Target: HTH hxlR-type domain-containing protein, from Alphaproteobacteria.

Target sequence: MKKNENNIKFHHSGETCPAFLALGLIANKWSVKILYALSHAGEKPLRFGEIQKLLGNITQRELSKHLREFERSGLVTRKAYPEVPPRVEYKLTRLGYSLKEPVDALSNWSQTYGAEVLKNRGLYEEKKS

Starting binder, a nanobody: QVQLQESGGGLVQAGGSLRLSCTASGRTFSLYNMGWFRQAPGKDREFVAAINSNGRTIDNAGSVKGRFTISRDNAKNTVYLQMNSLKPEDTAVYYCAAALFGALTLESGYSYWGQGTQVTVSS

Structure prediction before any mutation:
């Protein structure tokens, strides 16, 4: 009986391996998109609703989860304004901004090679028949 | 929700030109990668051209190479497709699309789509 050895890798904030910590920060389609959006906003903070619209079908609960983790990791700052309704804005810290280059590299790679990956997957599935 | 509205389609004779426009809602337009796709009757939707948030462009070299130019004006929240030397085979509904991240040429990478504008090229 073969067990699946590819378990979820991160457990909590206690992770000390630098490479796996970095992977955890970008290894989710939502995490990488949030970092991309914030790093390309320049000096402009983004509102929660703007980030949600940018990402498309992300739920409010899921977006909040990722933003709390980024705040806990020191990657974003959160600023709430006591308006009615409340306005909440997010901006990258200097540490958060240091992730722009690797996120951009991943985006550029997918723009260049993504179609070839999908083509190869289709060819693989045809050969299995 | 990002809303995209195409305009500039119509009937044109072969060899002619058209410029399509796509206007986006909201103040975050400059963050999107923008693309143009087209669908002729009875065919799959086909990539035409894309421009990323940094202004880098790519087109479908096999079908439109050198004839179509994509550009953007972030101040007007608008992306353009300049179509020159039009052929009857360019007849299709043209769709504007937006994506935050990912591949520019892949339809599945785009999260928001316009309703389309008809381009008809007569012989």
């Amino acid at each position: 009986m073969k067990k699946n050895e590819n378990n979820i890798k991160f457990h909590h904030s206690g992770e000390t391996c630098p490479a796996f910590l970095a992977l955890g920060l970008i290894a989710n389609k939502w995490s990488v998109k949030i970092l991309y959006a914030l790093s390309h906003a320049g000096e402009k903070p983004l509102r929660f609703g703007e980030i949600q619209k940018l990402l498309g079908n992300i739920t409010q609960r899921e977006l909040s989860k990722h933003l709390r983790e980024f705040e806990r990791s020191g990657l974003v700052t959160r600023k709430a304004y006591p308006e009615v309704p409340p306005r909440v804005e997010y901006k990258l810290t200097r540490l958060g901004y240091s992730l722009k280059e690797p996120v951009d590299a991943l985006s550029n790679w997918s723009q260049t090679y993504g179609a070839e990956v999908l083509k190869n997957r289709g060819l693989y599935e045809e050969k299995k028949s | 929700q990002v809303q995209l509205q195409e305009s500039g389609g119509g009937l044109v004779q072969a060899g002619g030109s058209l410029r399509l426009s796509c206007t986006a809602s909201g103040r975050t337009f400059s963050l999107y990668n923008m693309g143009w796709f087209r669908q002729a009757p009875g065919k799959d939707r086909e990539f035409v051209a894309a421009i990323n948030s940094n202004g880098r462009t790519i087109d479908n070299a096999g079908s439109v190479k050198g004839r179509f130019t994509i550009s953007r004006d972030n101040a007007k929240n608008t992306v353009y497709l300049q179509m020159n030397s039009l052929k009857p085979e360019d007849t299709a509904v043209y769709y504007c699309a937006a994506a935050l991240f990912g591949a520019l040429t892949l339809e599945s990478g785009y999260s928001y789509w316009g309703q389309g504008t008809q381009v008809t090229v007569s012989s």

Everything below is a predicted change in binding rather than a measured one, because structures and outcomes alike are computed. Residues are numbered sequentially along each chain shown, not by an antibody scheme.

## Candidate 1: position 53

With Ser53 to Tyr applied to the starting binder, binding to the target is presumably reduced. Ser53 sits in CDR2, where its small polar side chain hydrogen-bonds to the target's Tyr36. The model finds no dependable placement for the tyrosine, so no replacement contact can be read. A likely reason is size: a large aromatic ring has to fit where a small side chain sat. The starting binder remains the parent sequence.

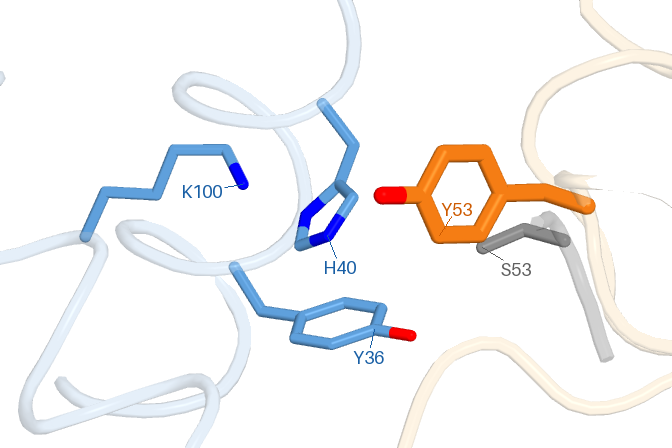
Close-up of Ser53 to Tyr beside target residues Tyr36, His40 and Lys100, with the old side chain in gray, the new one in orange and the target's residues in blue. Here and below, any dashes link polar atoms that lie close in one sampled model; the text follows the consensus of the predictions, so the two can differ.

## Candidate 2: positions 33 and 106

Effect on affinity, Asn33 to Trp together with Leu106 to Tyr: strongly detrimental, by prediction. In the parent sequence, Asn33 in CDR1 only grazes the target's Tyr36 and Gln111, while Leu106 in CDR3 packs against Ala115 and Leu118. Neither new side chain settles into a trustworthy position. Tyrosine brings a polar hydroxyl to an apolar contact, which may be part of the problem, but the two replacements came together and cannot be separated. The parent sequence is unchanged.

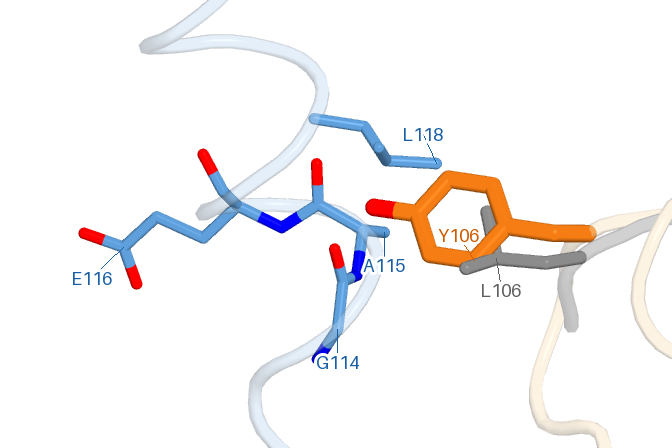
Close-up of Leu106 to Tyr, with the variant laid onto the earlier design's pose, near target residues Gly114, Ala115, Glu116 and Leu118.

## Candidate 3: position 101

For Phe101 to Leu, the predicted call is that it reduces binding. Phe101, in CDR3, lies against the target's Val32, Lys33, Tyr36, Leu106 and Ser107, a broad set of contacts for one side chain. The leucine has no confidently modelled position. It is still hydrophobic, but smaller and not aromatic, so it probably covers less of this surface. The parent sequence keeps its phenylalanine.

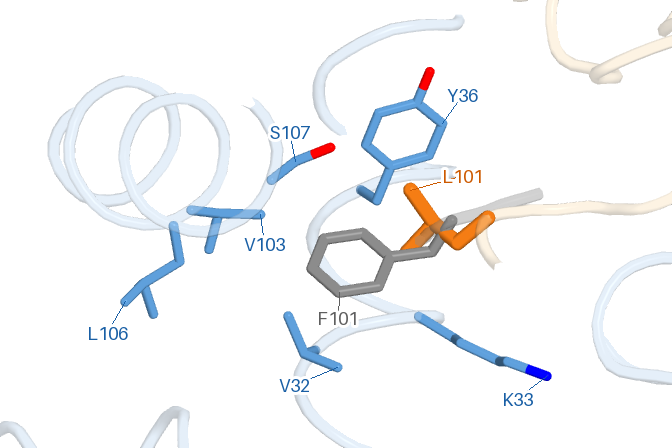
Close-up of Phe101 to Leu among target residues Val32, Lys33, Tyr36, Val103, Leu106 and Ser107.

## Candidate 4: position 103

When Ala103 to Ile is modelled, the complex with the target is stabilized. Ala103, in CDR3, makes only light contact with the target's Ser110 and Gln111. The isoleucine packs against Gly114, Ala115 and Leu118 instead. The larger hydrophobic side chain plausibly fills space that alanine leaves open beside apolar residues. Elsewhere, Asn33 gains a hydrogen bond to the target's Tyr36, though Leu100 gives up its packing on Lys33 and Ala37. This replacement is carried forward, and the new parent sequence has Ile103.

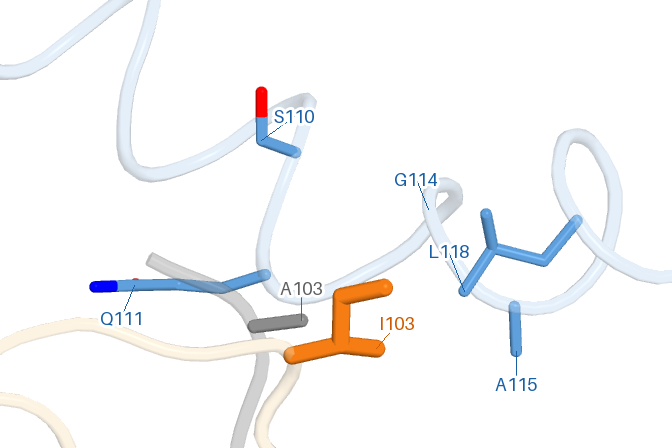
Close-up of Ala103 to Ile near target residues Ser110, Gln111, Gly114, Ala115 and Leu118.

## Candidate 5: positions 30, 32, 54 and 101

The likely effect of Ser30 to Ile, Tyr32 to Ser, Asn54 to Asp and Phe101 to Leu, made together, is that binding gets much weaker. In the parent sequence, Ser30 and Tyr32 in CDR1 lightly touch the target's His40 and Leu54, respectively. Asn54 in CDR2 hydrogen-bonds to Lys100 and Asp104, and Phe101 packs on Lys33 and Tyr36. None of the four new side chains is placed with confidence. Losing two aromatic rings may contribute, but the set cannot be divided. The parent sequence stands.

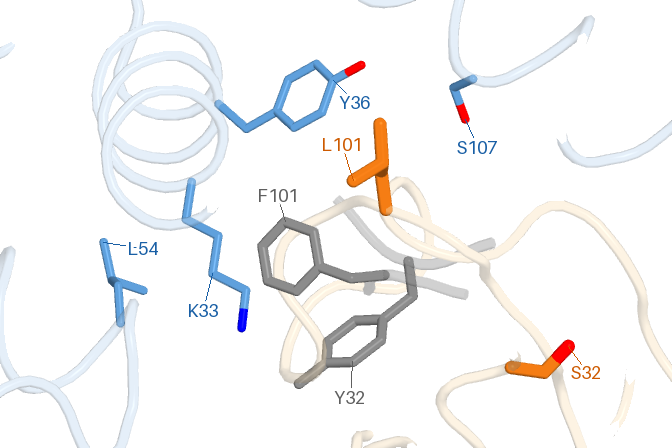
Close-up of Phe101 to Leu and Tyr32 to Ser near target residues Lys33, Tyr36, Leu54 and Ser107.

## Candidate 6: position 53

With Ser53 to His applied, binding to the target is presumably reduced. Ser53 now hydrogen-bonds to the target's Tyr36 and His40 and also packs on His40. The histidine keeps only packing, against Tyr36. Asn33 loses its hydrogen bond to Tyr36 as well, and Leu31 its packing on Ala37. The lost polar contacts probably outweigh the ring's added surface in this setting. Ser53 stays in the parent sequence.

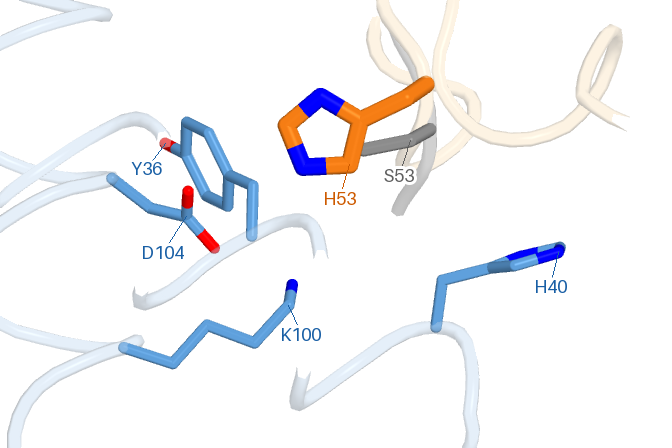
Close-up of Ser53 to His near target residues Tyr36, His40, Lys100 and Asp104.

## Candidate 7: positions 56, 101, 105 and 106

Effect on affinity, Arg56 to Tyr, Phe101 to Thr, Thr105 to Ile and Leu106 to Phe as a group: strongly detrimental, as computed. Before the change, Arg56 in CDR2 packs on the target's Asn108 and hydrogen-bonds to Thr112. In CDR3, Phe101 packs on Lys33 and Tyr36, Leu106 packs on Ala115, and Thr105 only skims the surface. No new side chain has a reliable position. Threonine is smaller and more polar than phenylalanine, a plausible handicap at 101, but the blame cannot be assigned. Nothing is carried forward.

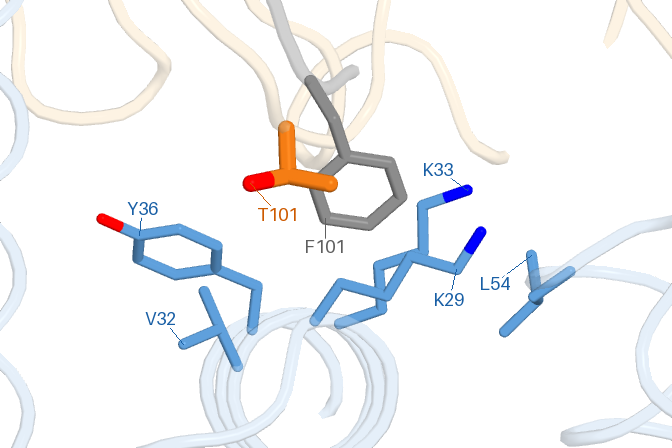
Close-up of Phe101 to Thr near target residues Lys29, Val32, Lys33, Tyr36 and Leu54.

## Candidate 8: positions 100 and 101

Leu100 to Thr plus Phe101 to Glu is predicted to reduce binding. Both residues are in CDR3. Leu100 packs on the target's Leu54, and the threonine finds no lasting contact. Phe101 packs on Lys33 and Tyr36, whereas the glutamate forms a salt bridge with Lys33. The binder also shifts, and Arg27 loses its salt bridge with the target's Glu50. One charge pair gained seemingly does not repay the hydrophobic contact and the charge pair lost. The parent sequence is kept.

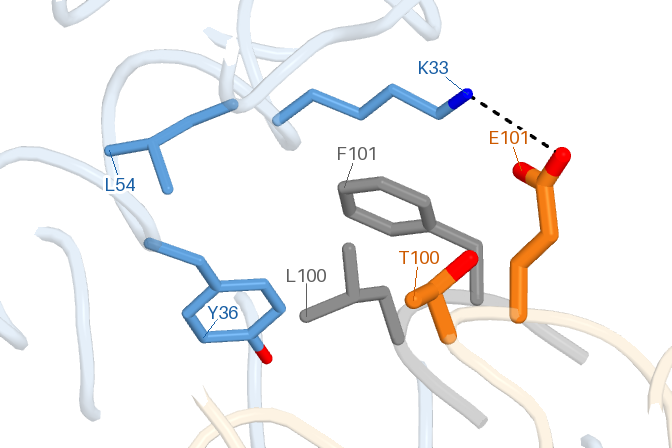
Close-up of Phe101 to Glu and Leu100 to Thr near target residues Lys33, Tyr36 and Leu54.

## Candidate 9: position 111

When Ser111 to Asp is modelled, the complex with the target is stabilized. Ser111, late in CDR3, has no lasting contact with the target, and the aspartate only brushes Leu54 and Leu55. Other changes are mixed: Thr28 now packs on Glu50 and Leu54, and Leu31 on Leu46, while Asn33 loses its hydrogen bond to Tyr36. The contacts do not clearly explain the gain. Asp111 joins Ile103 in the parent sequence.

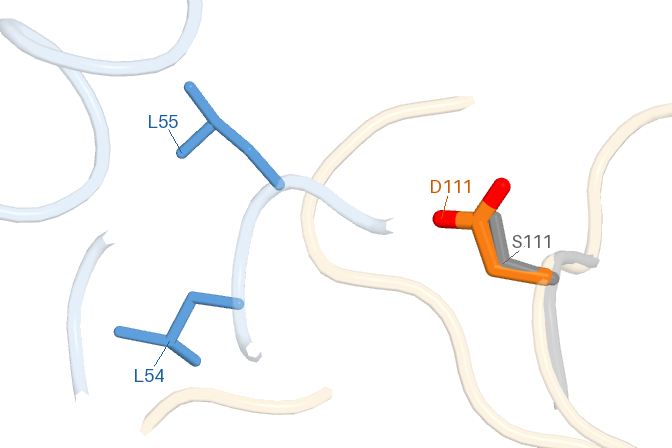
Close-up of Ser111 to Asp, with the old binder laid onto the new pose, near target residues Leu54 and Leu55.

## Candidate 10: positions 28 and 101

The likely effect of Thr28 to Leu with Phe101 to Leu is that binding gets much weaker. Thr28, in CDR1, packs on the target's Glu50 and Leu54; the new leucine trades Glu50 for Leu46. At 101, leucine keeps Val32, Lys33 and Tyr36 but loses Ser107. Nearby, Tyr32 drops its hydrogen bond to the backbone of Lys53. The smaller side chain at 101 may cost some contact, but the pair does not show which replacement matters more. The parent sequence is unaltered.

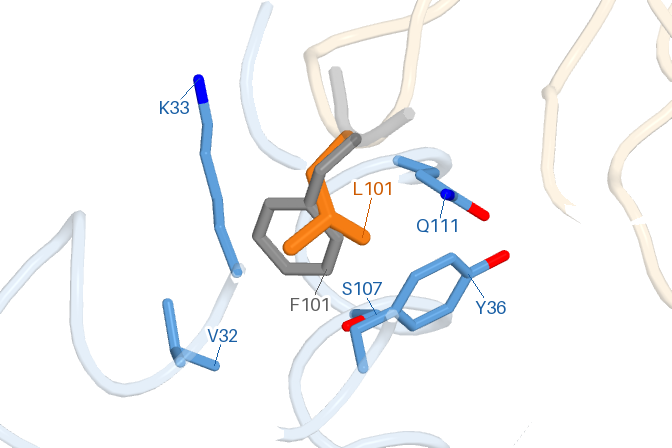
Close-up of Phe101 to Leu near target residues Val32, Lys33, Tyr36, Ser107 and Gln111.

## Candidate 11: position 27

With Arg27 to Ser applied, binding to the target is presumably reduced. Arg27, in CDR1, forms a salt bridge with the target's Glu50, despite having the like-charged Lys44 and Arg47 close by. The serine makes no stable contact. Leu31 and Asn33 each gain a hydrogen bond to Tyr36, yet the prediction still falls. The simplest inference is that serine, being neutral, cannot replace the charge pairing with Glu50. Arg27 remains.

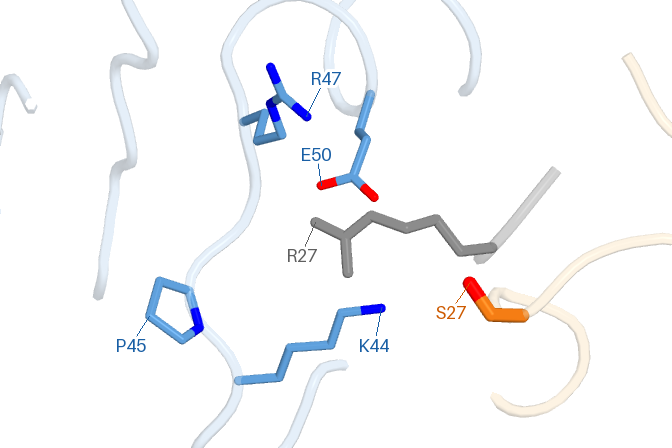
Close-up of Arg27 to Ser near target residues Lys44, Pro45, Arg47 and Glu50.

## Candidate 12: positions 28, 53, 100 and 104

Effect on affinity, Thr28 to Lys, Ser53 to Gln, Leu100 to Tyr and Leu104 to Asn combined: strongly detrimental, by prediction. Leu100 packs on the target's Lys33, Tyr36, Ala37 and Leu54. Leu104 packs on Gln111 and hydrogen-bonds to it through its own backbone. Thr28 packs on Glu50 and Leu54, and Ser53 lies lightly against Tyr36 and His40. All four replacements lack a confident placement. Three add polar or charged groups, and a fourth adds a hydroxyl, where hydrophobic contact is prominent, which may hurt jointly. The parent sequence holds.

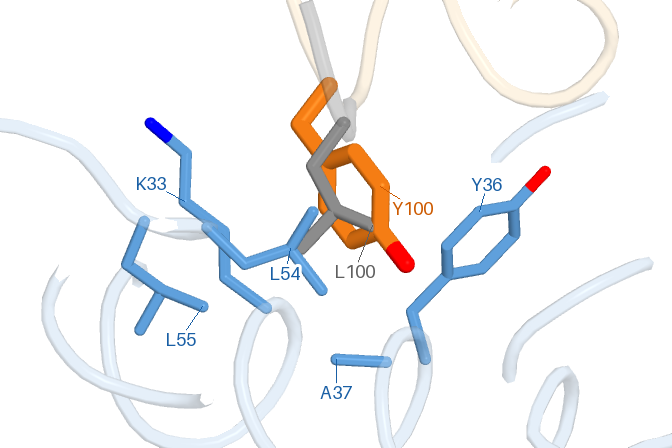
Close-up of Leu100 to Tyr near target residues Lys33, Tyr36, Ala37, Leu54 and Leu55.

## Candidate 13: positions 33 and 112

Asn33 to Ile with Tyr112 to Thr is another pair predicted to reduce binding. Tyr112, in CDR3, hydrogen-bonds to the backbone of the target's Lys53 and packs on Gly56; the threonine keeps neither contact. Asn33 only grazes Tyr36, while the isoleucine packs on Gln111. Threonine's smaller, non-aromatic side chain may be unable to span the same contacts, although the pairing leaves that unproven. Both original residues stay.

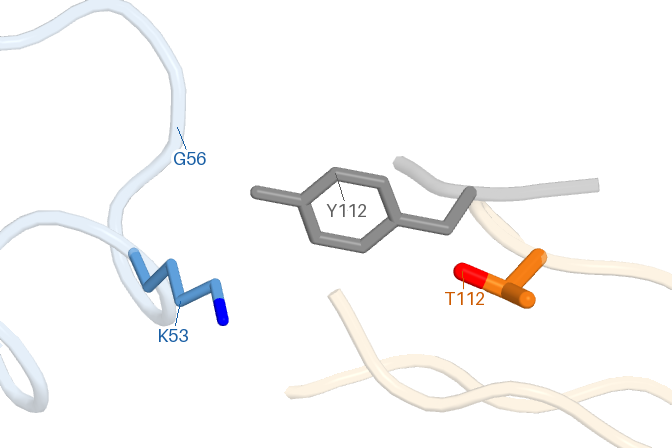
Close-up of Tyr112 to Thr near target residues Lys53 and Gly56.

## Candidate 14: positions 27, 28, 33 and 103

When Arg27 to Ser, Thr28 to Ser, Asn33 to Thr and Ile103 to Asn are modelled together, the complex with the target is strongly destabilized. The parent sequence has Arg27 paired with the target's Glu50, Thr28 packed on Glu50 and Leu54, and Ile103 packed on Gly114. None of the new side chains is confidently placed. Losing the arginine's charge is a likely contributor, since Arg27 to Ser alone was also unfavorable, but the rest cannot be apportioned. The parent sequence is retained.

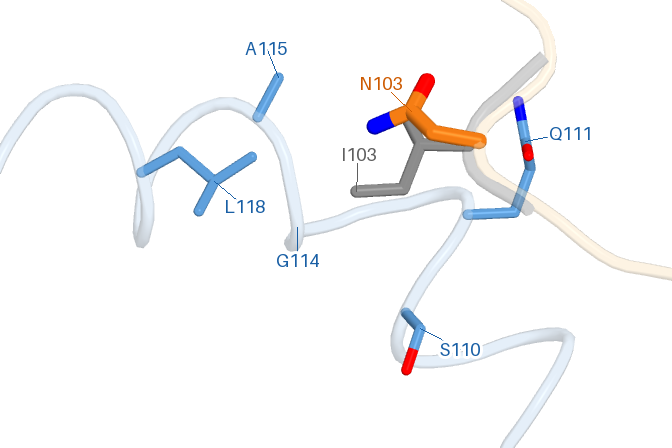
Close-up of Ile103 to Asn, with the variant laid onto the earlier design's pose, near target residues Ser110, Gln111, Gly114, Ala115 and Leu118.

## Candidate 15: positions 52, 53, 58 and 101

The likely effect of Asn52 to Gln, Ser53 to His, Ile58 to His and Phe101 to Leu together is that binding gets stronger. His53 hydrogen-bonds to the target's Tyr36 and packs on Tyr36 and His40, where Ser53 made only light contact. Gln52 brushes Gln111, and His58 packs on it as Ile58 did. Leu101 keeps Lys33 and Tyr36 but gives up Val32 and Ser107. The histidine's ring and polar groups may help at 53, yet the same replacement looked unfavorable alone in an earlier parent sequence, as did Phe101 to Leu. Context evidently matters. All four are carried forward.

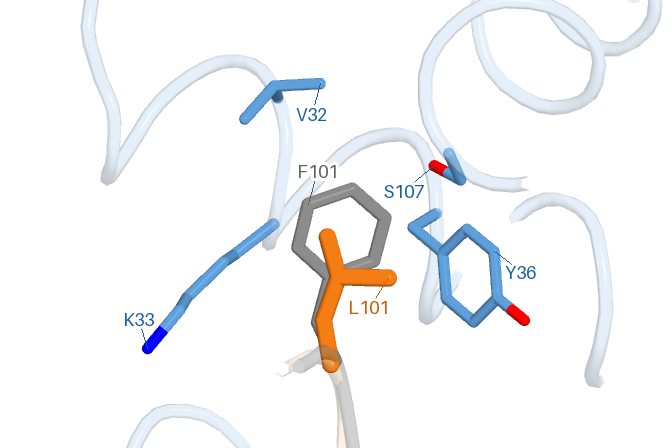
Close-up of Phe101 to Leu near target residues Val32, Lys33, Tyr36 and Ser107.

## Candidate 16: positions 54 and 99

With Asn54 to Asp and Ala99 to Val applied, binding to the target is presumably enhanced. Neither position, in CDR2 and CDR3 respectively, has a lasting target contact before or after. Elsewhere, Arg27 packs on the target's Glu50 and Arg56 gains a hydrogen bond to Asn108. How the replacements produce these changes is not visible in the contacts, and neither can be credited alone. Both enter the parent sequence.

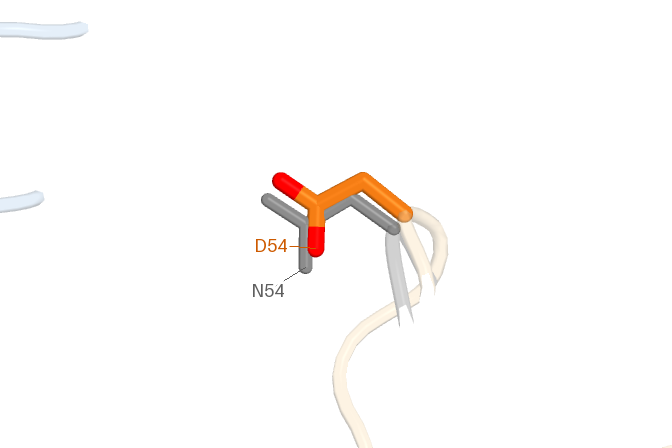
Close-up of Asn54 to Asp, with no target residue close enough to be drawn.

## Candidate 17: position 103

Effect on affinity, Ile103 to Arg: detrimental, by prediction. Ile103 packs on the target's Gly114; the arginine packs on Leu118 instead, and Leu31 loses its packing on Leu46. A charged side chain is probably a poorer match than isoleucine for these apolar neighbors. Ile103 stays.

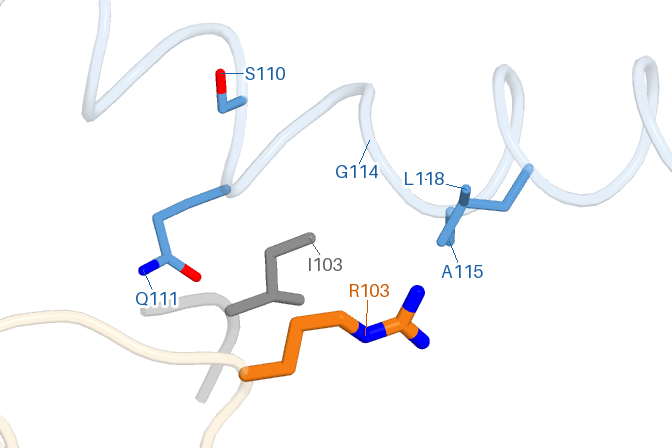
Close-up of Ile103 to Arg near target residues Ser110, Gln111, Gly114, Ala115 and Leu118.

## The best design and what this target wants

The best design overall is the parent sequence that took in Asn54 to Asp and Ala99 to Val, with a large predicted improvement over the starting binder: QVQLQESGGGLVQAGGSLRLSCTASGRTFSLYNMGWFRQAPGKDREFVAAIQHDGRTHDNAGSVKGRFTISRDNAKNTVYLQMNSLKPEDTAVYYCAAVLLGILTLESGYDYWGQGTQVTVSS

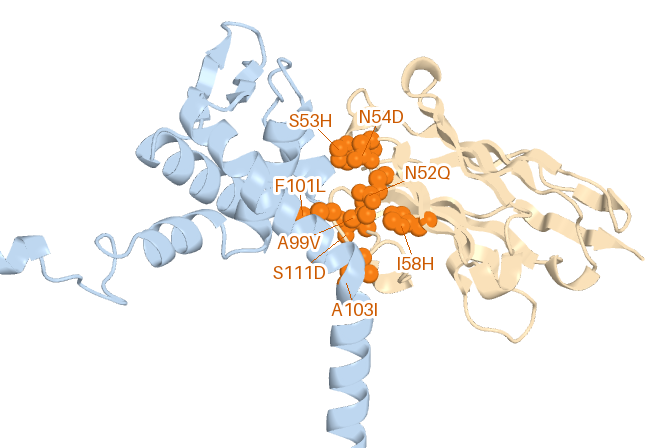
The whole final complex, with the target in pale blue, the binder in pale orange and the side chains that differ from the start as orange spheres.

The predictions favor a binder that combines hydrophobic CDR3 contacts with a few well-placed polar ones. At 103, a medium-sized hydrophobic residue is the clearest preference: isoleucine improves on alanine, and arginine is worse. At 100, leucine packs among the target's Lys33, Tyr36, Ala37 and Leu54; threonine and tyrosine appeared only in unfavorable combinations.

Position 101 also calls for a hydrophobic side chain, but its identity depends on context. Phenylalanine was better in the starting binder, while leucine is part of the best design. Position 53 is similar: histidine was unfavorable alone, then acceptable alongside other replacements.

At 27, keep a positive charge to pair with the target's Glu50. Tyr112 is worth keeping for its contacts with Lys53 and Gly56, though its replacement was tested only in a pair. Aspartate at 111 is favored for reasons the contacts leave unclear.

What to avoid is removing Arg27's charge, putting charge at 103, or replacing several contact residues at once without testing them singly.